# Mutating a minibinder against RmlB

The site on bacterial dTDP-D-glucose 4,6-dehydratase (RmlB) mixes hydrophobic side chains with charged and polar ones. A binder faces the problem of covering the former without stripping water from the latter and leaving them unpaired.

Target segment: MKILVTGGAGFIGSAVVRHIINNTQDSVVNVDKLTYAGNLESLADVSDSERYVFEHADICDAAAMAQIFAQHQPDAVMPPGC

Starting 94-residue minibinder: MRIRIRVVGEEVEITMVMDGEEVTLKAPMSPRDRRLAERLAKAFKGKEVSAEDLVRAMRELGEEVDEEKFIDEDKGNFQVILKLKRVEELKRLQ

Here is the predicted structure of the unmutated complex.
Amino acid sequence: MKILVTGGAGFIGSAVVRHIINNTQDSVVNVDKLTYAGNLESLADVSDSERYVFEHADICDAAAMAQIFAQHQPDAVMPPGC
Amino acid sequence: MRIRIRVVGEEVEITMVMDGEEVTLKAPMSPRDRRLAERLAKAFKGKEVSAEDLVRAMRELGEEVDEEKFIDEDKGNFQVILKLKRVEELKRLQ
Repeated sequence: MKILVTGGAGFIGSAVVRHIINNTQDSVVNVDKLTYAGNLESLADVSDSERYVFEHADICDAAAMAQIFAQHQPDAVMPPGC
Repeated sequence: MRIRIRVVGEEVEITMVMDGEEVTLKAPMSPRDRRLAERLAKAFKGKEVSAEDLVRAMRELGEEVDEEKFIDEDKGNFQVILKLKRVEELKRLQ
């Protein structure tokens, strides 16, 4: 599966991303605005994986999200509220 | 949603409970995030707390956290992990 994770640079989100990359064969599209202090340092150990892609975007930006969905076509996603 | 945080060695165990379902994941975290997890686990004595109480504690520890964004993202994370566990379970029955 290709899984879209929002806030994957956050406290819990980074643990989810790391779990998917390290313990499954699935791929991750991480969409994050990087406003949380944890940021991408929390993901340094998985950021080089071929199954991980980072999209620096605001989930409230409908045009950016539409492009991300069209490009990556994720299989599992939860649309967040704004 | 309710959340439990425990630190086991260098890994952080996160349990999320929502809608009668429970998911747990255990992963190493950055030194910064592990230290935050240790403080949260100590404050709540390793017990389940509401997501709102968790955010309040994170803010008291100096973290800049948007409560609505945090909860919405973690509801999505819960569904992702729950789906992954269901897929893994089905594969074991083959």

All structures and outcomes here are computed from models of the interface, not measured. Each step mutates the reference, the best design so far, and only improvements carry forward. Residues belong to the binder unless marked as the target's.

## Step 1: Ile14Lys

Ile14, in strand 2, rests against target Ile12. The Ile14Lys variant is flagged as probably far looser than the reference. No reliable complex is predicted, plausibly because lysine brings charge into a hydrophobic contact.

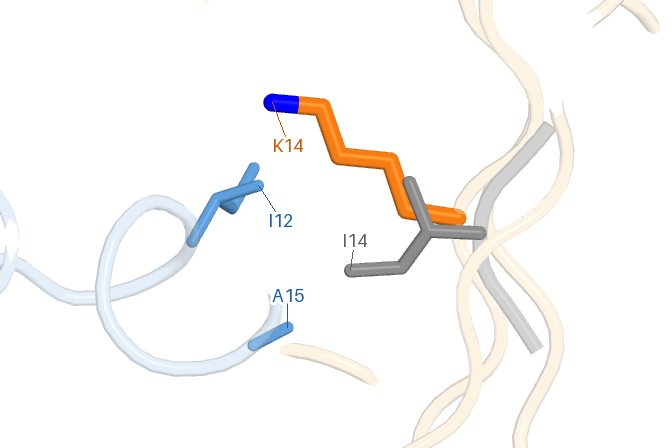
Ile14Lys near target Ile12 and Ala15, with the old side chain gray, the new one orange and target residues blue. These views use one predicted model apiece and draw its polar contacts as dashes; some don't hold up in repeat predictions, and the text doesn't count them.

## Step 2: Leu36Phe + Glu64Ala + Asn77Thr

Leu36 in helix 1 touches target Phe11, loop residue Glu64 grazes target Tyr36, and Asn77 in helix 3 meets target Val16. With these mutations in place, predicted engagement is far worse. The binder has no dependable placement, and the three effects cannot be separated.

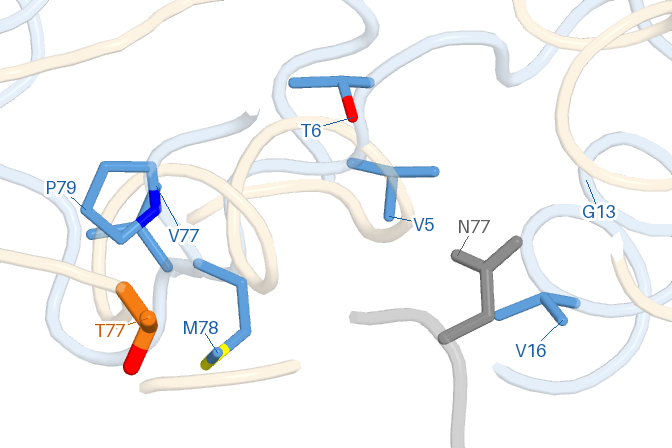
Asn77Thr, overlaid on the reference pose, near target Gly13, Val16 and Met78.

## Step 3: Met29Ile

Loop residue Met29 lies against target Phe11. Met29Ile is predicted to stabilize the complex and joins the reference. Isoleucine makes no lasting contact, but Lys26 gains a backbone hydrogen bond to target His19, and Ala27 meets target Ala15 and His19. The benefit may come from better seating of strand 3.

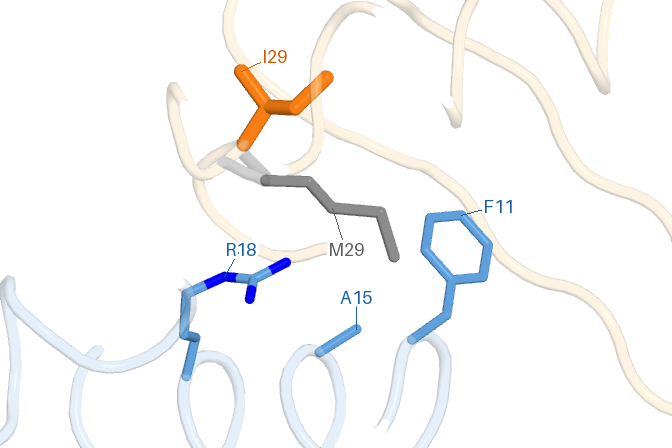
Met29Ile near target Phe11, Ala15 and Arg18.

## Step 4: Lys69Met + Glu73Phe

In helix 3, Lys69 touches target Tyr36 and Glu73 touches target Gly7. This variant is expected to bind less tightly than the reference. Met69 keeps the old contact, while Phe73 adds target Thr6 and Pro80, so the contacts do not explain the loss.

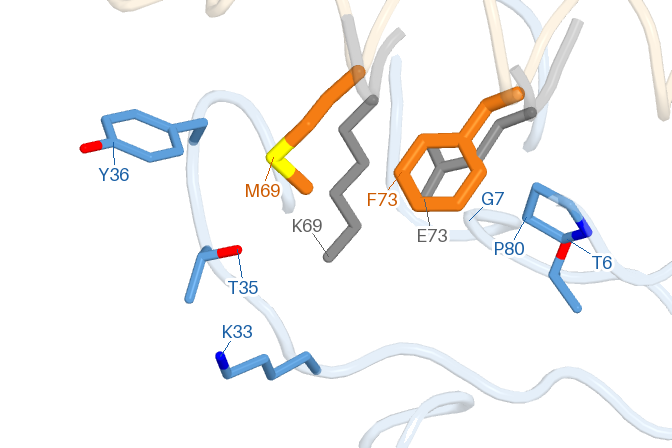
Lys69Met + Glu73Phe near target Thr6, Gly7, Tyr36 and Pro80.

## Step 5: Ala27Asp

Ala27, in strand 3, sits against target Ala15, Arg18 and His19. The prediction flags Ala27Asp as probably looser than the reference. The binder shifts, and Asp27 forms a salt bridge with target Arg18, which apparently cannot repay the lost packing.

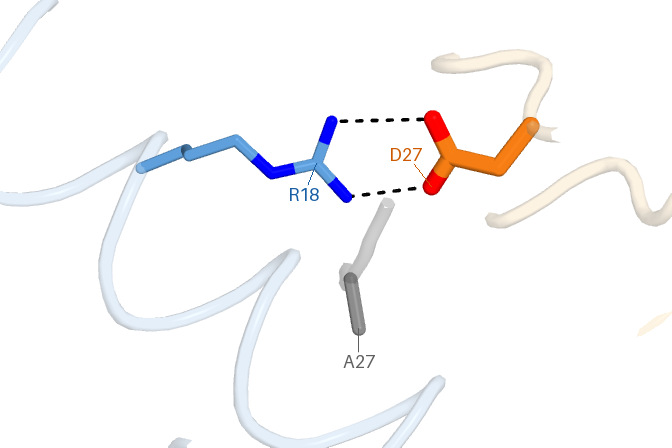
Ala27Asp near target Arg18, with the old binder overlaid on the new pose.

## Step 6: Ser30His

Loop residue Ser30 touches target Arg18 and Ser42. With Ser30His in place, modelled engagement is worse. Histidine hydrogen-bonds to the backbone of target Glu41, but Ala27, Pro28 and Arg32 lose contacts, suggesting that the ring displaces its neighbours.

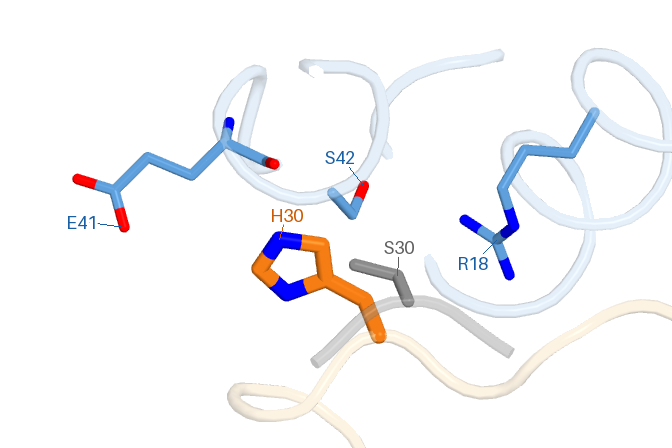
Ser30His near target Arg18, Glu41 and Ser42.

## Step 7: Ala27Leu + Glu73His + Lys83Met

Ala27 meets target Ala15, Arg18 and His19, and Glu73 meets target Gly7. Lys83, in helix 3, skims target Met1, Asp75 and Ala76. The computed outcome is a less stable complex. Leu27 keeps alanine's partners, His73 hydrogen-bonds to target Thr6, and Met83 covers target Met1 and Ala76. However, Lys26 loses its backbone bond to target His19, perhaps through crowding by leucine.

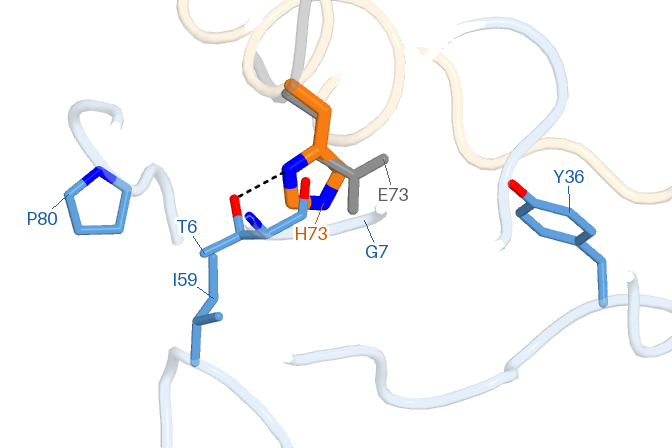
Glu73His near target Thr6, Gly7 and Pro80.

## Step 8: Ala27Tyr + Ile81His

Ala27 faces target Ala15, Arg18 and His19, while Ile81 in helix 3 contacts target Val16. This variant is expected to bind far less tightly. No convincing pose emerges, and either tyrosine's bulk or histidine's polarity could be responsible.

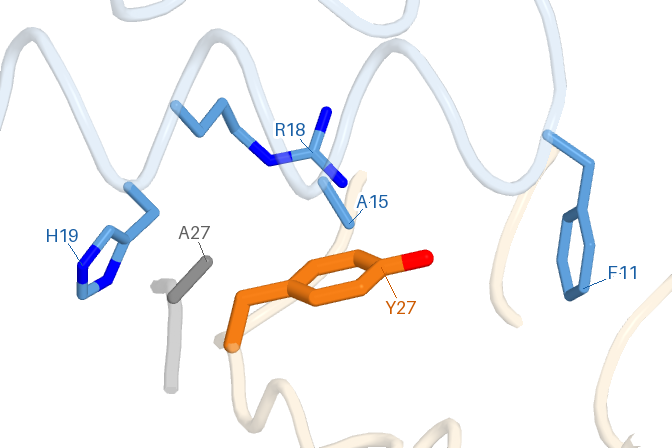
Ala27Tyr near target Ala15, Arg18 and His19.

## Step 9: Asp72Arg + Lys83Phe

In helix 3, Asp72 only brushes target Pro80 and Gly81, as Lys83 does target Met1, Asp75 and Ala76. The prediction flags this pair as probably tighter, and both join the reference. Arg72 settles against target Pro80 and Gly81, and Phe83 covers target Met1, Ala76 and Met78. Fuller packing at either site could explain the gain.

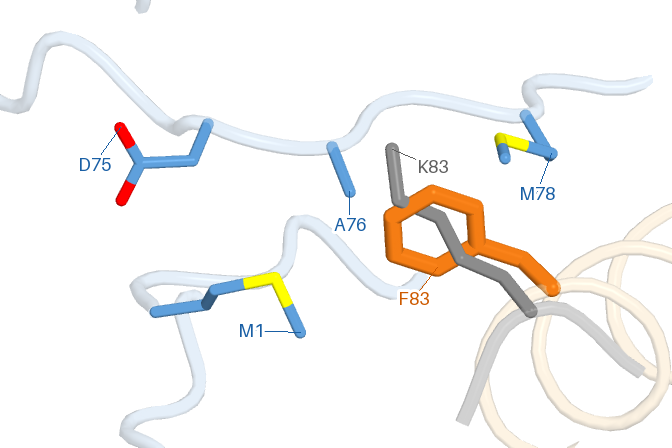
Lys83Phe near target Met1, Ala76 and Met78.

## Step 10: Leu54Val

Leu54, in helix 2, scarcely reaches target Ile12. With Leu54Val in place, predicted engagement is about the same, so leucine stays. Valine makes no persistent contact, and Ile5 and Phe70 lose packing that seems to matter little here.

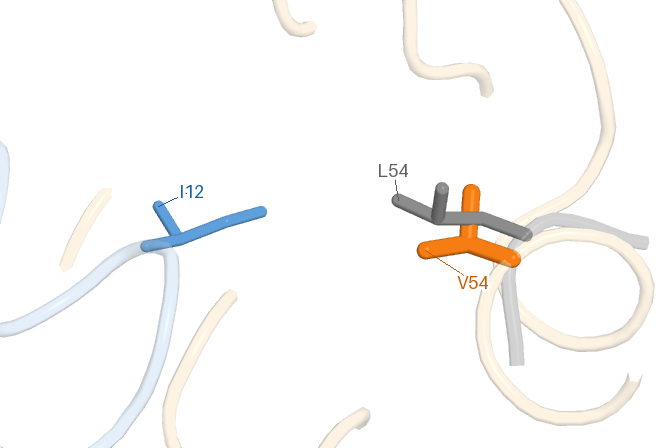
Leu54Val near target Ile12.

## Step 11: Leu25Phe + Ile29Met + Lys69Glu

Leu25 in strand 3 touches target Ala15 and Val16, Ile29 grazes target Arg18, and Lys69 now forms a salt bridge with target Asp32. The computed outcome is a more stable complex, and all three carry forward.

Phe25 also reaches target His19, and the restored Met29 meets target Phe11 and Ala15. Glu69 forms a salt bridge with target Lys33 and a hydrogen bond to target Thr35. Arg32 and Asp33 gain hydrogen bonds to target Tyr36. Together these seem to outweigh lost backbone bonds to target Arg18 and Asn23, though no single mutation can be credited.

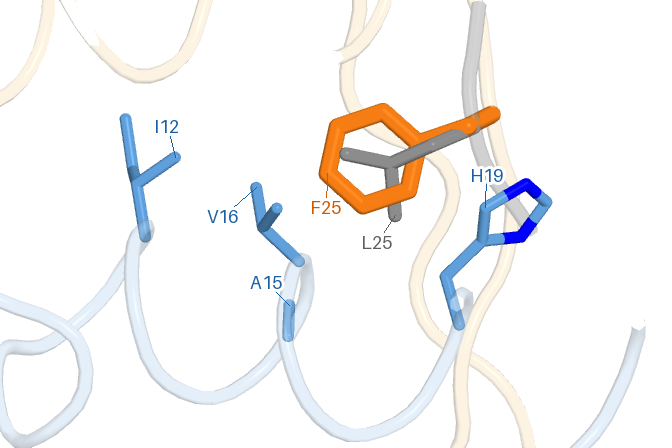
Leu25Phe near target Ala15, Val16 and His19.

## Step 12: Phe25Leu + Arg32Ala + Glu63Lys

Phe25 covers target Ala15, Val16 and His19. Arg32 in helix 1 hydrogen-bonds to target Tyr36 and touches target Ala37 and Gly38, while loop residue Glu63 skims that stretch. This variant is expected to bind far less tightly. Leu25 keeps the same partners, but Ala32 and Lys63 make no lasting contact, and Asp33 loses its bond to target Tyr36. Releasing that target loop may be the main cost.

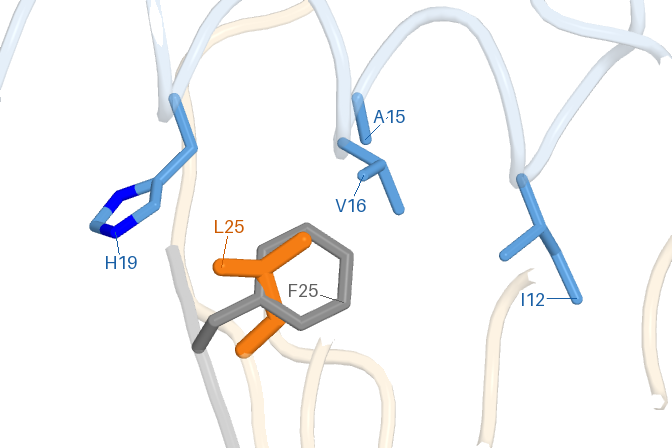
Phe25Leu near target Ala15, Val16 and His19.

## Step 13: Asp74Asn

Asp74, in helix 3, touches target Ile12. The prediction flags Asp74Asn as probably indistinguishable from the reference, which stays. Asparagine keeps the contact, suggesting that charge is unnecessary here. The hydrogen bonds to target Tyr36 vanish, so their loss alone probably does not explain step 12.

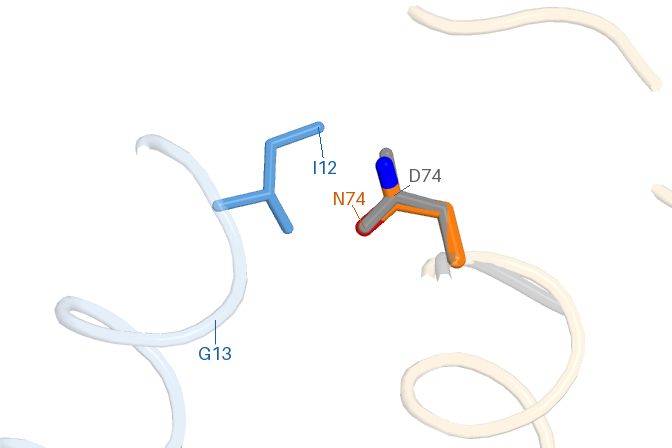
Asp74Asn near target Ile12 and Gly13.

## Step 14: Lys26Ser

Lys26, in strand 3, makes a backbone hydrogen bond to target His19. With Lys26Ser in place, modelled engagement is about equal, and lysine stays. The bond survives, presumably because it needs no particular side chain.

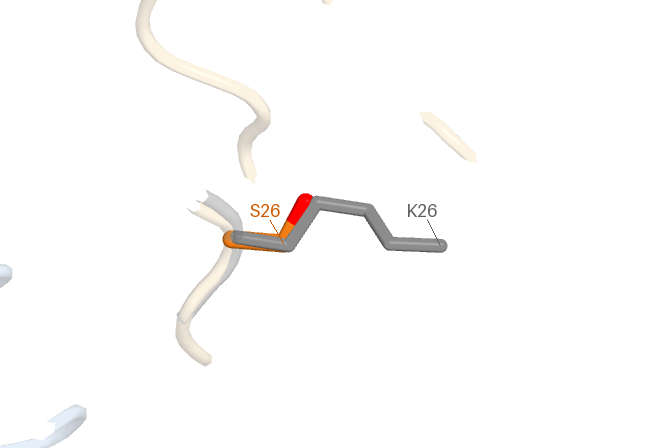
Lys26Ser, with no target residue close enough to draw.

## Step 15: Phe25Asp + Ala27Glu + Glu73Asp

Phe25 and Ala27 share target Ala15 and His19, while Glu73 touches target Gly7 near the like-charged target Asp32. The computed outcome is a greatly destabilized complex. No trustworthy pose remains, perhaps because two carboxylates replace hydrophobic packing.

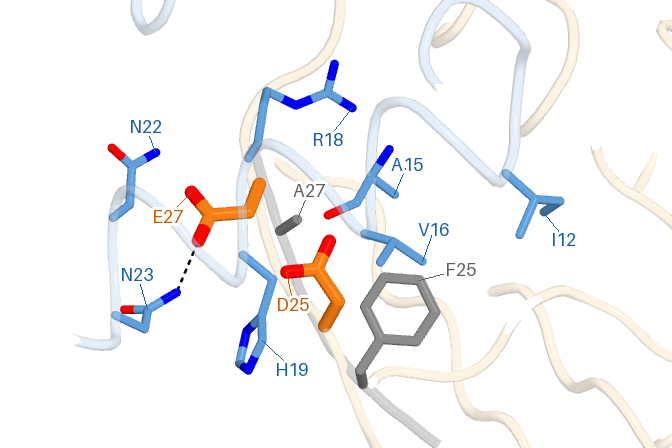
Phe25Asp + Ala27Glu near target Ala15, Val16, Arg18 and His19.

## Step 16: Pro28His + Gln79Phe + Ile81Asn

Loop residue Pro28 brushes target Arg18 and Asn22. In helix 3, Gln79 meets target Met78 and Ile81 meets target Val16. This variant is expected to bind far less tightly. Its placement is uncertain. As in step 8, polarity at position 81 is a possible cause, but it is never tested alone.

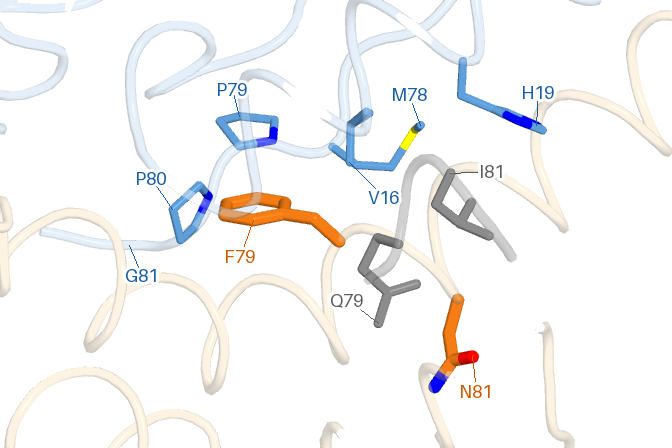
Gln79Phe + Ile81Asn, overlaid on the reference pose, near target Val16 and Met78.

## Step 17: Ala27Gly

Ala27 nestles against target Ala15 and His19. The prediction flags Ala27Gly as probably far looser. Glycine loses that packing, Ile14 leaves target Ile12, and the bonds to target Tyr36 disappear. Alanine's methyl group likely fills a small space and steadies the strand.

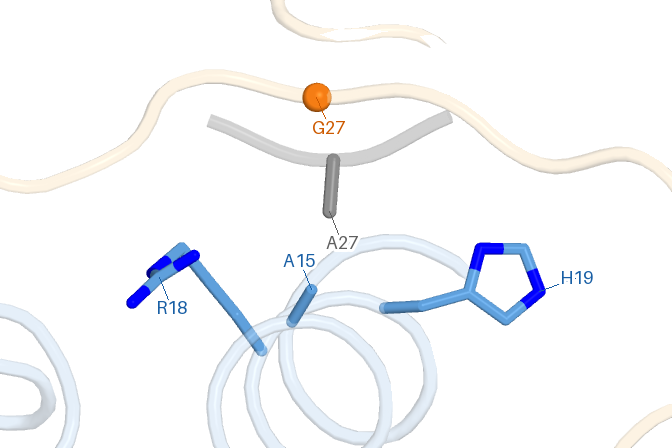
Ala27Gly near target Ala15, Arg18 and His19.

## Step 18: Phe25His

Phe25 spans target Ala15, Val16 and His19. With Phe25His in place, predicted engagement is far worse. Histidine keeps those partners, but Ala27 loses target His19 and the bonds to target Tyr36 break. A smaller, polar ring probably suits this largely hydrophobic patch poorly.

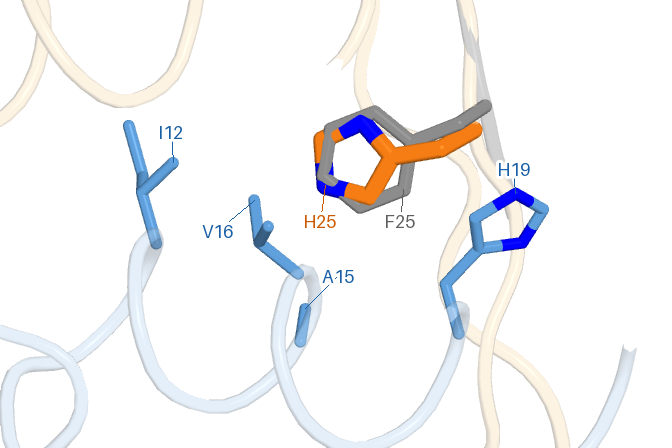
Phe25His near target Ala15, Val16 and His19.

## What the target wants

The best design is the step 11 variant, which differs from the start by Leu25Phe + Lys69Glu + Asp72Arg + Lys83Phe and is predicted to bind far better.

Final sequence: MRIRIRVVGEEVEITMVMDGEEVTFKAPMSPRDRRLAERLAKAFKGKEVSAEDLVRAMRELGEEVDEEEFIREDKGNFQVILFLKRVEELKRLQ

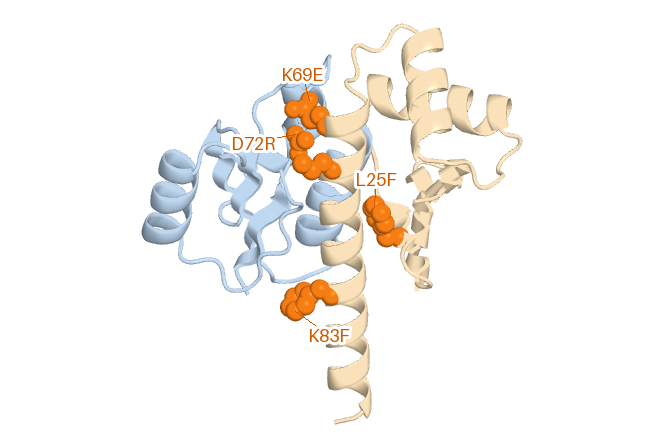
The final complex, with the target pale blue, the binder pale orange and side chains that differ from the start as orange spheres.

The predictions favor a hydrophobic centre. Ile5, Met29, Leu36, Ala37, Leu40 and Met58 surround target Phe11, while Ile3 and Ile14 cover target Ile12. Phe25, Ala27 and Ile81 lie along the patch formed by target Ala15, Val16 and His19. Position 27 appears to need a small nonpolar side chain.

At the edges, they favor Phe83 on target Met1 and Met78, Arg72 on target Pro80, acidic Glu69 beside target Lys33, and Arg32 along the loop at target Tyr36, although each is supported only by combined mutations. Positions 26, 54 and 74 tolerate the changes tried.

The predictions disfavor charged or polar replacements at positions 14, 25, 27 and possibly 81, glycine and perhaps large side chains at 27, and histidine at 30, even when a mutation adds a hydrogen bond or salt bridge.